Tuning a minibinder against TsaE

The target was TsaE from Bacteroidota, a protein that helps make the tRNA modification threonylcarbamoyladenosine. The binding site combined an exposed strand, a neighboring loop bearing a phenylalanine, and an acidic helical patch.

Target sequence: MILNASSVSDLPGIAKQIVSHAGNTRIFLFYGDMGAGKTTLIKQLCNELDSSDNITSPTFSIVNEYAGPNKIYHFDFYRLKNQNEALDLGAEEYFYSGNYCFIEWPEKIPDLLPDNYIRVTIAQQADNSRNITVDKV

The 94-residue starting minibinder: MPANSDYHEYLKSREVEFEEGDDSFRLEIEKYKRKDGSGELSYRLYLRRTDENGNSIISRVGVSDSDLDDLYERLAEFSEELAERARELIEELR

Structure prediction before any mutation:
Amino acid sequence: MILNASSVSDLPGIAKQIVSHAGNTRIFLFYGDMGAGKTTLIKQLCNELDSSDNITSPTFSIVNEYAGPNKIYHFDFYRLKNQNEALDLGAEEYFYSGNYCFIEWPEKIPDLLPDNYIRVTIAQQADNSRNITVDKV
Amino acid sequence: MPANSDYHEYLKSREVEFEEGDDSFRLEIEKYKRKDGSGELSYRLYLRRTDENGNSIISRVGVSDSDLDDLYERLAEFSEELAERARELIEELR
Repeated sequence: MILNASSVSDLPGIAKQIVSHAGNTRIFLFYGDMGAGKTTLIKQLCNELDSSDNITSPTFSIVNEYAGPNKIYHFDFYRLKNQNEALDLGAEEYFYSGNYCFIEWPEKIPDLLPDNYIRVTIAQQADNSRNITVDKV
Repeated sequence: MPANSDYHEYLKSREVEFEEGDDSFRLEIEKYKRKDGSGELSYRLYLRRTDENGNSIISRVGVSDSDLDDLYERLAEFSEELAERARELIEELR
């Protein structure tokens, strides 16, 4: 599935389509360069899932948990030194919990990724729009 | 693919509550031992931050015993009191 966002105002409708496309799959891997809009899209996905908590990239932590009717785990592995830090956190307990997992920088944990997930790739275009590719793996 | 219980043995935990500004915080730290033959110790930190309106976020980080100084520096950039409380709890757990 390929979507285009001309501005942030397009993201609520895009988030709704992504959640619908995902079906029962609750693990989402976000690929894209720094500043591509991964956290911004995650915020809109959390809003679609009725989370009202303050959605930000984890700072000192690797994972934030957001409350709501659907529990959401938001991972940012950018600062990860090695995969052992994710193992020490118990990252796989979250991946197999049945709750939503939104994972930024999944390329930092190639050996820990689950077998099934939604792959979201965000590419900034020359006109500053975003192409959002959504694949069910 | 590894299973959760195959990697870590839970040993014990400690917790503390504190206030900073208009927010309340609950810090829990769990101590683990790796089951990979190394016997290396690790810690999982759980921080619940609740604002004055009752909204909360739970933040988590895992760290090996050998990386604690790096963790304390990161915590201190966010909150000096958080870093102090984490250090105190981890010293009780060690």

In the starting model, the binder's fourth strand paired with target residues I62, V63 and E65. Binder residues L47, L75, F78 and L82 gathered around target F60, while binder R34 and R44 formed salt bridges with target D88 and E93, respectively. All structures and binding effects here came from computation, not experiment. Each mutant was built on and compared with the current lead, initially the starting design.

The first mutant, H8→W with R44→Y and R60→F, ranked about the same and was set aside. The aromatics gave up hydrogen bonds to target D88 and Y94 and salt bridges to target E93 and E65. New contacts from the binder's N-terminus to target D88 and Y94 may have compensated.

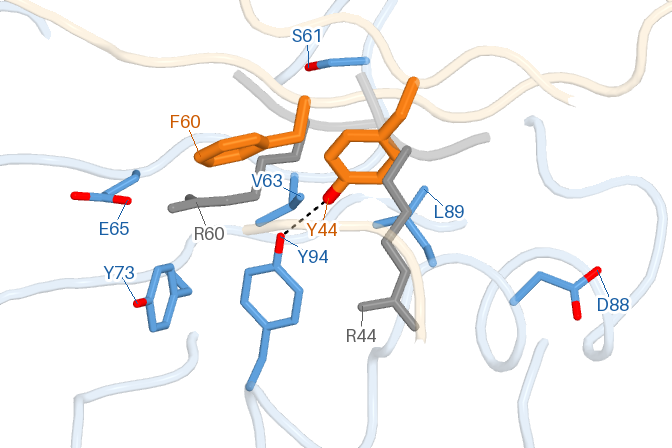
R60→F and R44→Y near target V63, E65, L89 and Y94, with old side chains gray, new ones orange and target residues blue. Each close-up shows one of several predicted models, with close polar atoms joined by dashes; the text goes by what most predictions agree on, which may be fewer bonds.

S56→N with S59→K, both in the fourth strand, left predicted binding essentially unchanged, and the lead stayed. Like serine, the lysine touched target F60 and hydrogen-bonded to target N64, while binder position 56 still only grazed target D53.

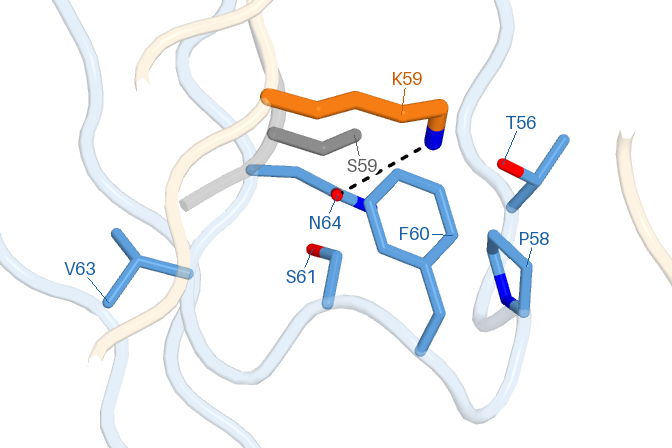
S59→K beside target P58, F60 and N64.

S56→A alone also made no real difference to the ranking and was not kept. It removed a faint contact with target D53, suggesting that the serine hydroxyl contributed little.

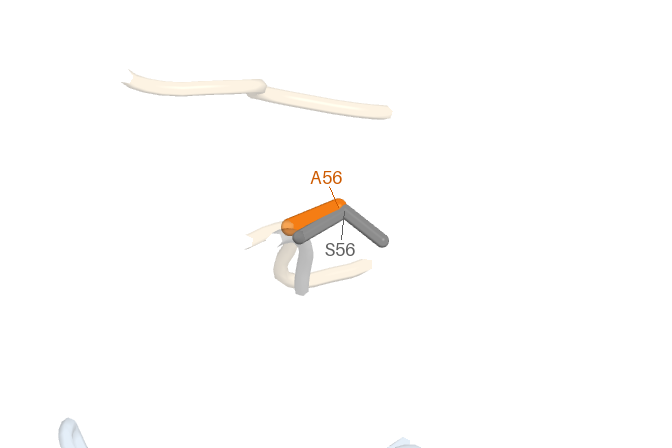
S56→A, with no target residue close enough to draw.

Combining L47→F, G62→R and L82→M gave a large predicted loss. The complex could not be modelled reliably. Both leucines had touched target F60, and the glycine had lain by target E85, D88 and L89. Crowding at either spot is plausible, but no single mutation can be blamed.

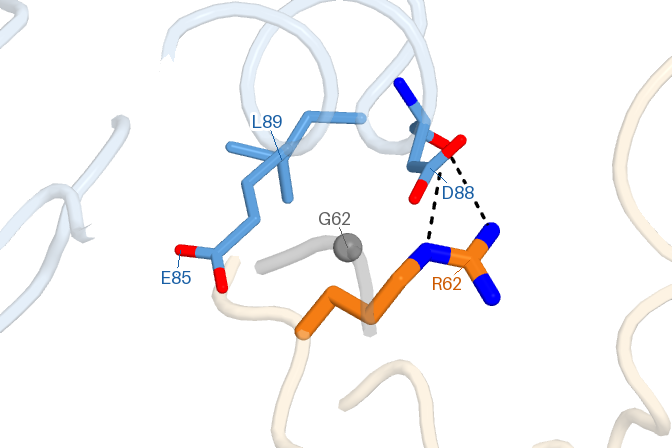
G62→R by target E85, D88 and L89.

The mutant with H8→W, I57→S and R60→P ranked far worse, leaving no trustworthy picture of the interface. Binder R60 had made backbone hydrogen bonds with target I62 and V63, and proline, lacking an amide hydrogen, probably disrupted that pairing. Removing the isoleucine that lay against target N64 and Y66 may have added to the cost.

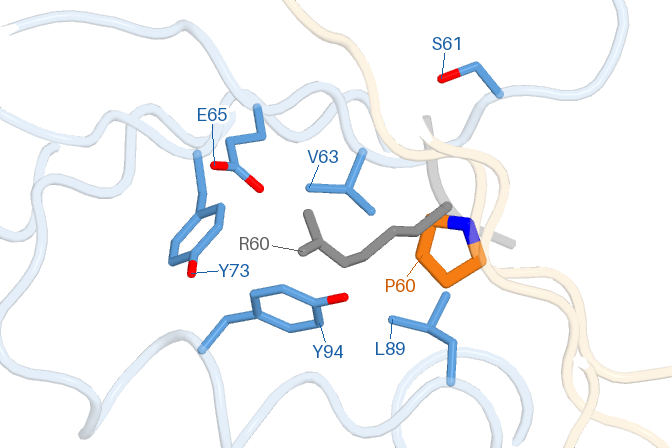
R60→P near target S61, V63 and E65.

F78→N, in the binder's first helix, was predicted to diminish binding. The mutant's placement was uncertain, but the original ring had rested against target F60, and a small polar amide is presumably a poor substitute in that hydrophobic cluster.

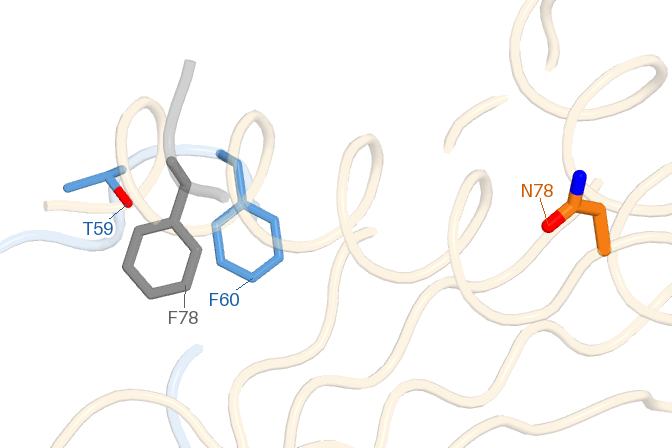
F78→N laid onto the earlier design's pose, beside target T59 and F60.

Y7→H with S42→T brought a predicted gain and became the current lead. In a binder loop, the tyrosine had brushed target E92, and histidine lightly touched target L87 as well. In the third strand, threonine kept serine's contact with target D88. Threonine generally suits strands, but these small contact changes do not reveal which mutation mattered.

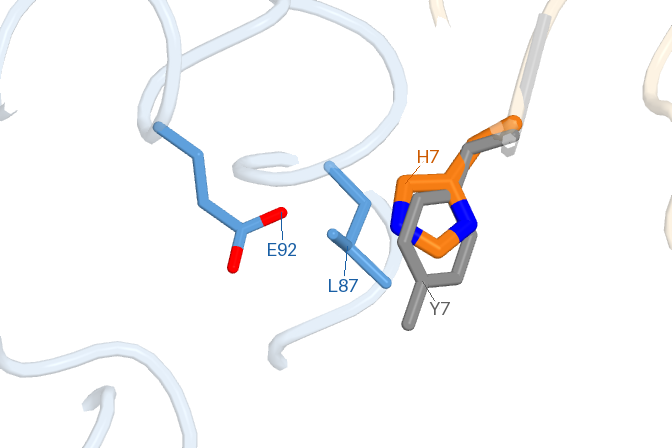
Y7→H near target L87 and E92.

R60→Q was predicted to boost binding greatly and was carried forward. Glutamine gave up the salt bridge with target E65 but kept the strand pairing and the hydrogen bond to target Y94. It also settled against target L89 and hydrogen-bonded to its backbone, while binder F78 gained contact with target P58. A shorter, neutral amide apparently fitted the space between the target's strand and helical patch better than arginine did.

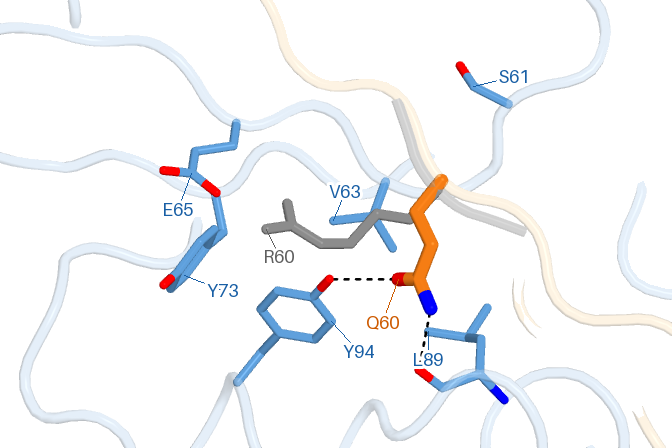
R60→Q among target V63, E65, L89 and Y94.

Together, D6→K, S66→G and I90→V ranked better, and all three joined the current lead. None of these positions, two in loops and one in the second helix, touched the target consistently before or after. Elsewhere, binder S5 gained a hydrogen bond to target E93, and binder L45 reached target F60. The effect seemed indirect, perhaps partly from replacing a negative charge with a positive one on a binder facing an acidic patch.

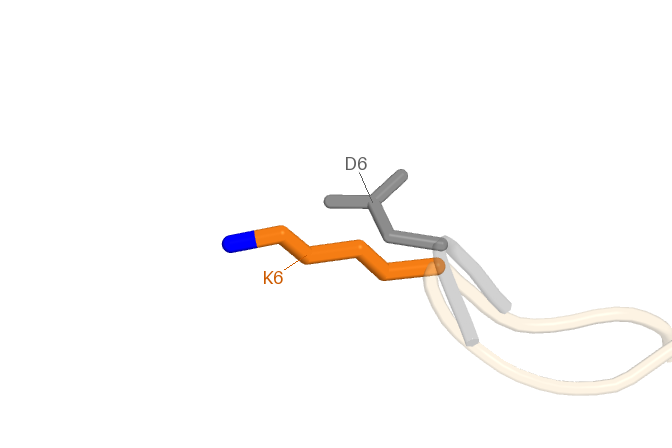
D6→K, with no target residue within drawing range.

V61→I with G62→F made a much poorer predicted binder. Isoleucine kept valine's contact with target F60 and added target I62, while phenylalanine leaned on target D88. However, binder S5 and H7 lost interactions with target E93, L87 and E92, so the added bulk may have displaced the binder's N-terminal loop.

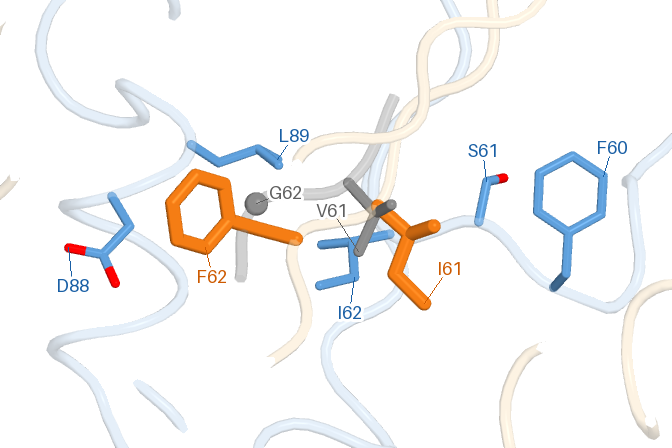
V61→I and G62→F beside target F60, I62 and D88.

L47→H with S59→T was expected to hurt badly. No dependable bound arrangement emerged. The leucine and serine had both touched target F60, with the serine also meeting target P58 and hydrogen-bonding to target N64. Either a polar ring or an extra methyl group could have disturbed this corner.

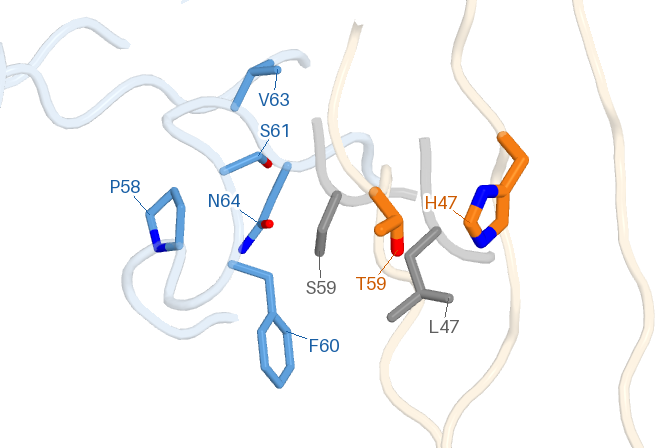
S59→T and L47→H near target P58, F60 and N64.

The reversal V90→I ranked worse. Neither side chain made lasting contact with the target, although binder L45 lost touch with target F60. This isolated a preference for valine, possibly through the binder's internal packing.

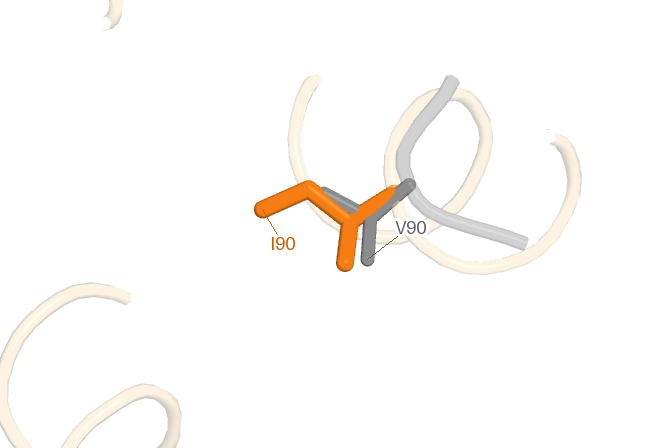
V90→I, with no target residue near enough to show.

A large predicted loss followed T42→S, R49→L and I57→S. Binder I57 had spanned target I55, S57, N64 and Y66, whereas serine reached only the first of these. Leucine lost arginine's hydrogen bond to the backbone of target T56, while position 42 still met target D88. The shrunken contact at binder position 57 is a likely contributor, though it was not tested alone.

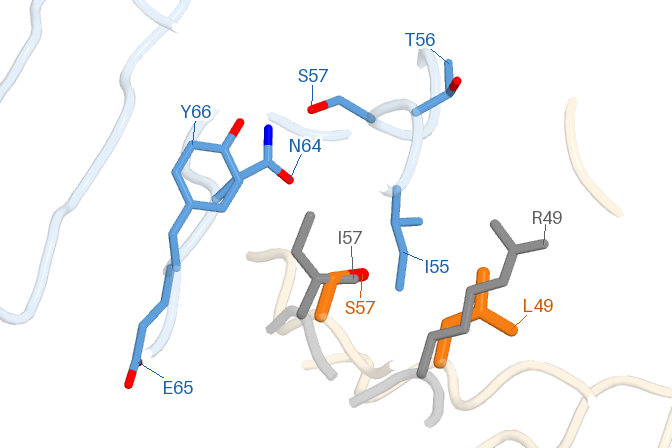
I57→S and R49→L by target I55, T56, N64 and Y66.

On its own, S56→L ranked far worse. The serine had only skimmed target I55, and leucine gained a backbone hydrogen bond with target A67. But binder L45, R49 and I57 lost their respective interactions with target F60, T56 and I55. Since alanine and asparagine had been tolerated in the starting design, a larger hydrophobic group may have unsettled its neighbors.

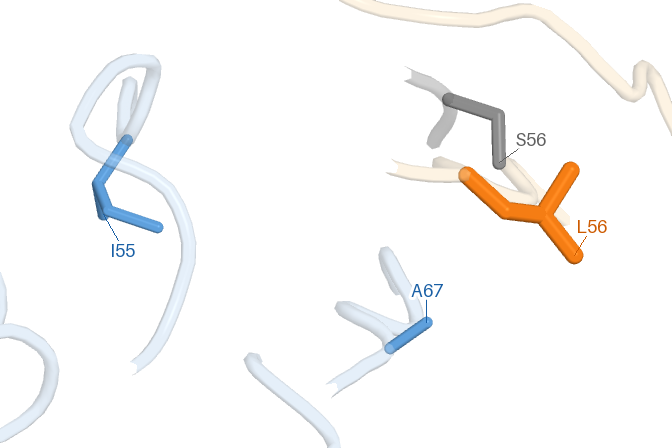
S56→L near target I55 and A67.

I58→L, Q60→L and F78→V together yielded a poorer predicted binder. The strand pairing survived, but leucine at position 60 could not reproduce glutamine's hydrogen bond to the backbone of target L89. Valine fell short of target P58 and F60, and binder L45 and L47 also lost the latter. Either region could account for the result.

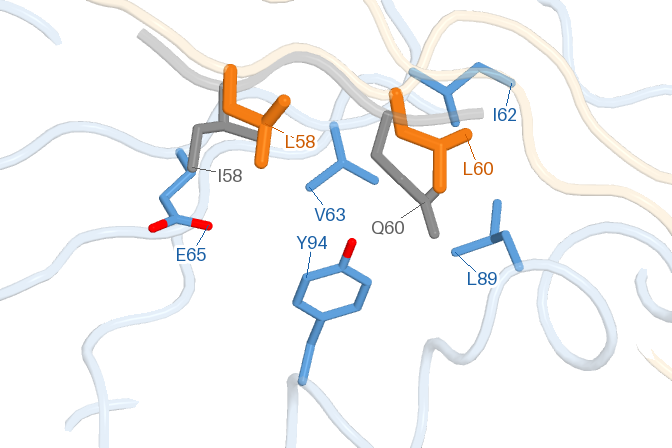
Q60→L and I58→L beside target V63, E65 and L89.

The combination of R34→Q, I57→F and F78→Y was predicted to diminish binding sharply. The binder shifted on the target, and position 34 lost its salt bridge with target D88. Of the isoleucine's partners, the new F57 kept only target N64, and binder Y78 no longer engaged target P58 or F60. Which mutation drove the shift was unclear.

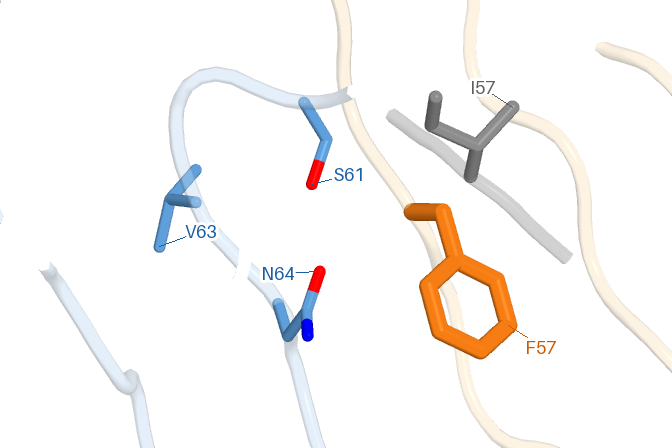
I57→F near target S61, V63 and N64, with the old binder laid onto the new pose.

R49→W was roughly neutral for predicted binding and was not adopted. Tryptophan stayed against target I55 and exchanged the hydrogen bond to the backbone of target T56 for contact with target P58, apparently an even trade.

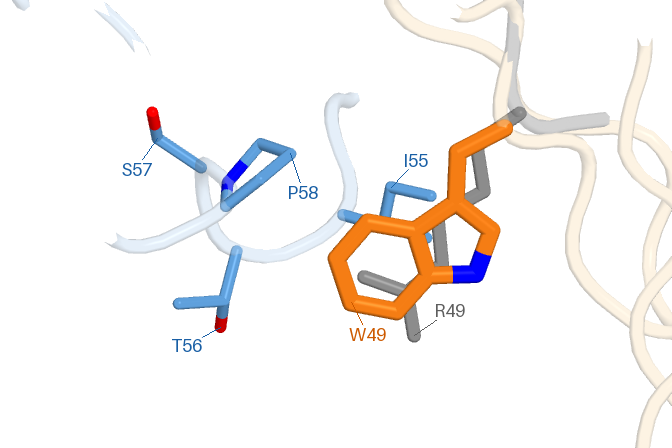
R49→W beside target I55, T56 and P58.

F78→M produced a large predicted loss. Methionine still touched target F60 but not P58, and binder L45, R49 and I57 lost contacts along the same target loop. Hydrophobic character alone seemed insufficient here, probably because a flexible chain cannot reproduce phenylalanine's broad, flat surface.

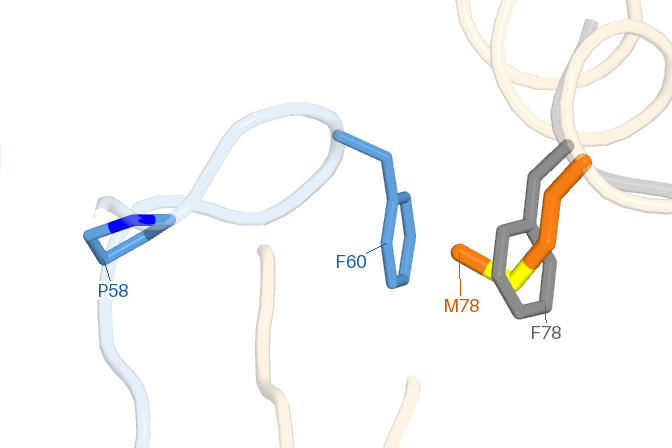
F78→M next to target P58 and F60.

G62→V ranked about level with the current lead, which was retained. Valine made fuller contact with target E85, D88 and L89 than glycine had. Losses elsewhere may have offset this: binder H7 and L45 parted from target L87 and F60, and binder D70 lost its salt bridge with target K81.

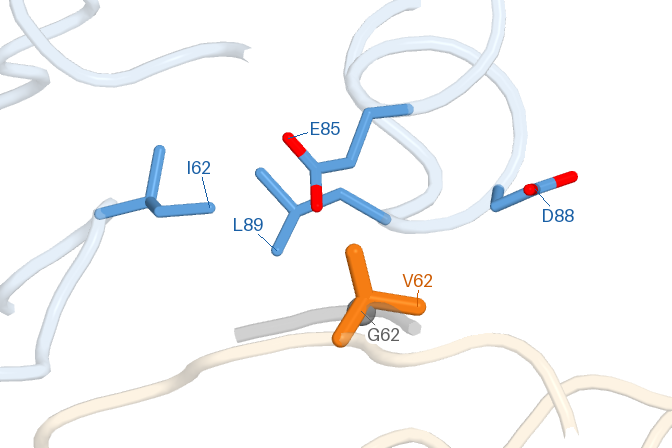
G62→V among target I62, E85, D88 and L89.

The best design overall carried D6→K, Y7→H, S42→T, R60→Q, S66→G and I90→V. It ranked far better than the start, and its interface was modelled with confidence.

Final sequence: MPANSKHHEYLKSREVEFEEGDDSFRLEIEKYKRKDGSGELTYRLYLRRTDENGNSIISQVGVSDGDLDDLYERLAEFSEELAERARELVEELR

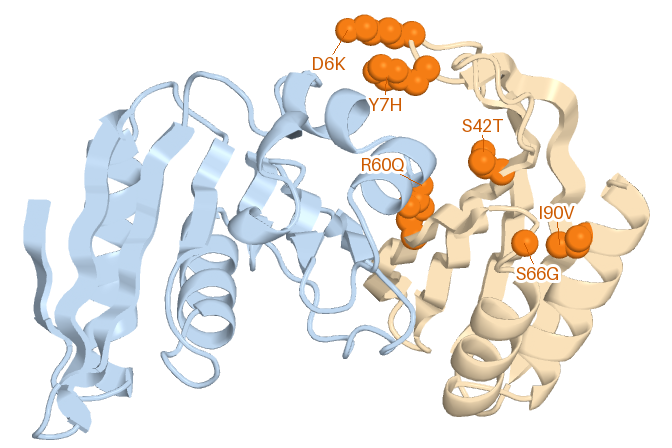
The final complex, with the target pale blue, the binder pale orange and side chains that differ from the start as orange spheres.

Against TsaE, the predictions favored a hydrophobic cradle for target F60, built from binder L45, L47, V61, L75, F78 and L82. Phenylalanine at position 78, which also covered target P58, was the clearest requirement there. Asparagine and methionine each ranked lower alone, as did combinations containing valine or tyrosine.

They also favored strand pairing through the backbones of binder positions 58 and 60, with I57 spread across target I55, S57, N64 and Y66, and binder S59 hydrogen-bonded to target N64. Glutamine was the preferred side chain at binder position 60, where it reached the backbone of target L89. The acidic patch at target D88, E92 and E93 was met by binder R34 and R44 and the polar S5, H7, H8 and T42, although their individual contributions were not isolated. Away from the interface, valine outranked isoleucine at binder position 90.

The predictions argued against leucine at binder position 56 and, on the weaker evidence of combined mutations, against proline at 60, serine or phenylalanine at 57, rings at 47, and arginine or phenylalanine at 62. They left room for tryptophan at 49, alanine at 56 and valine at 62.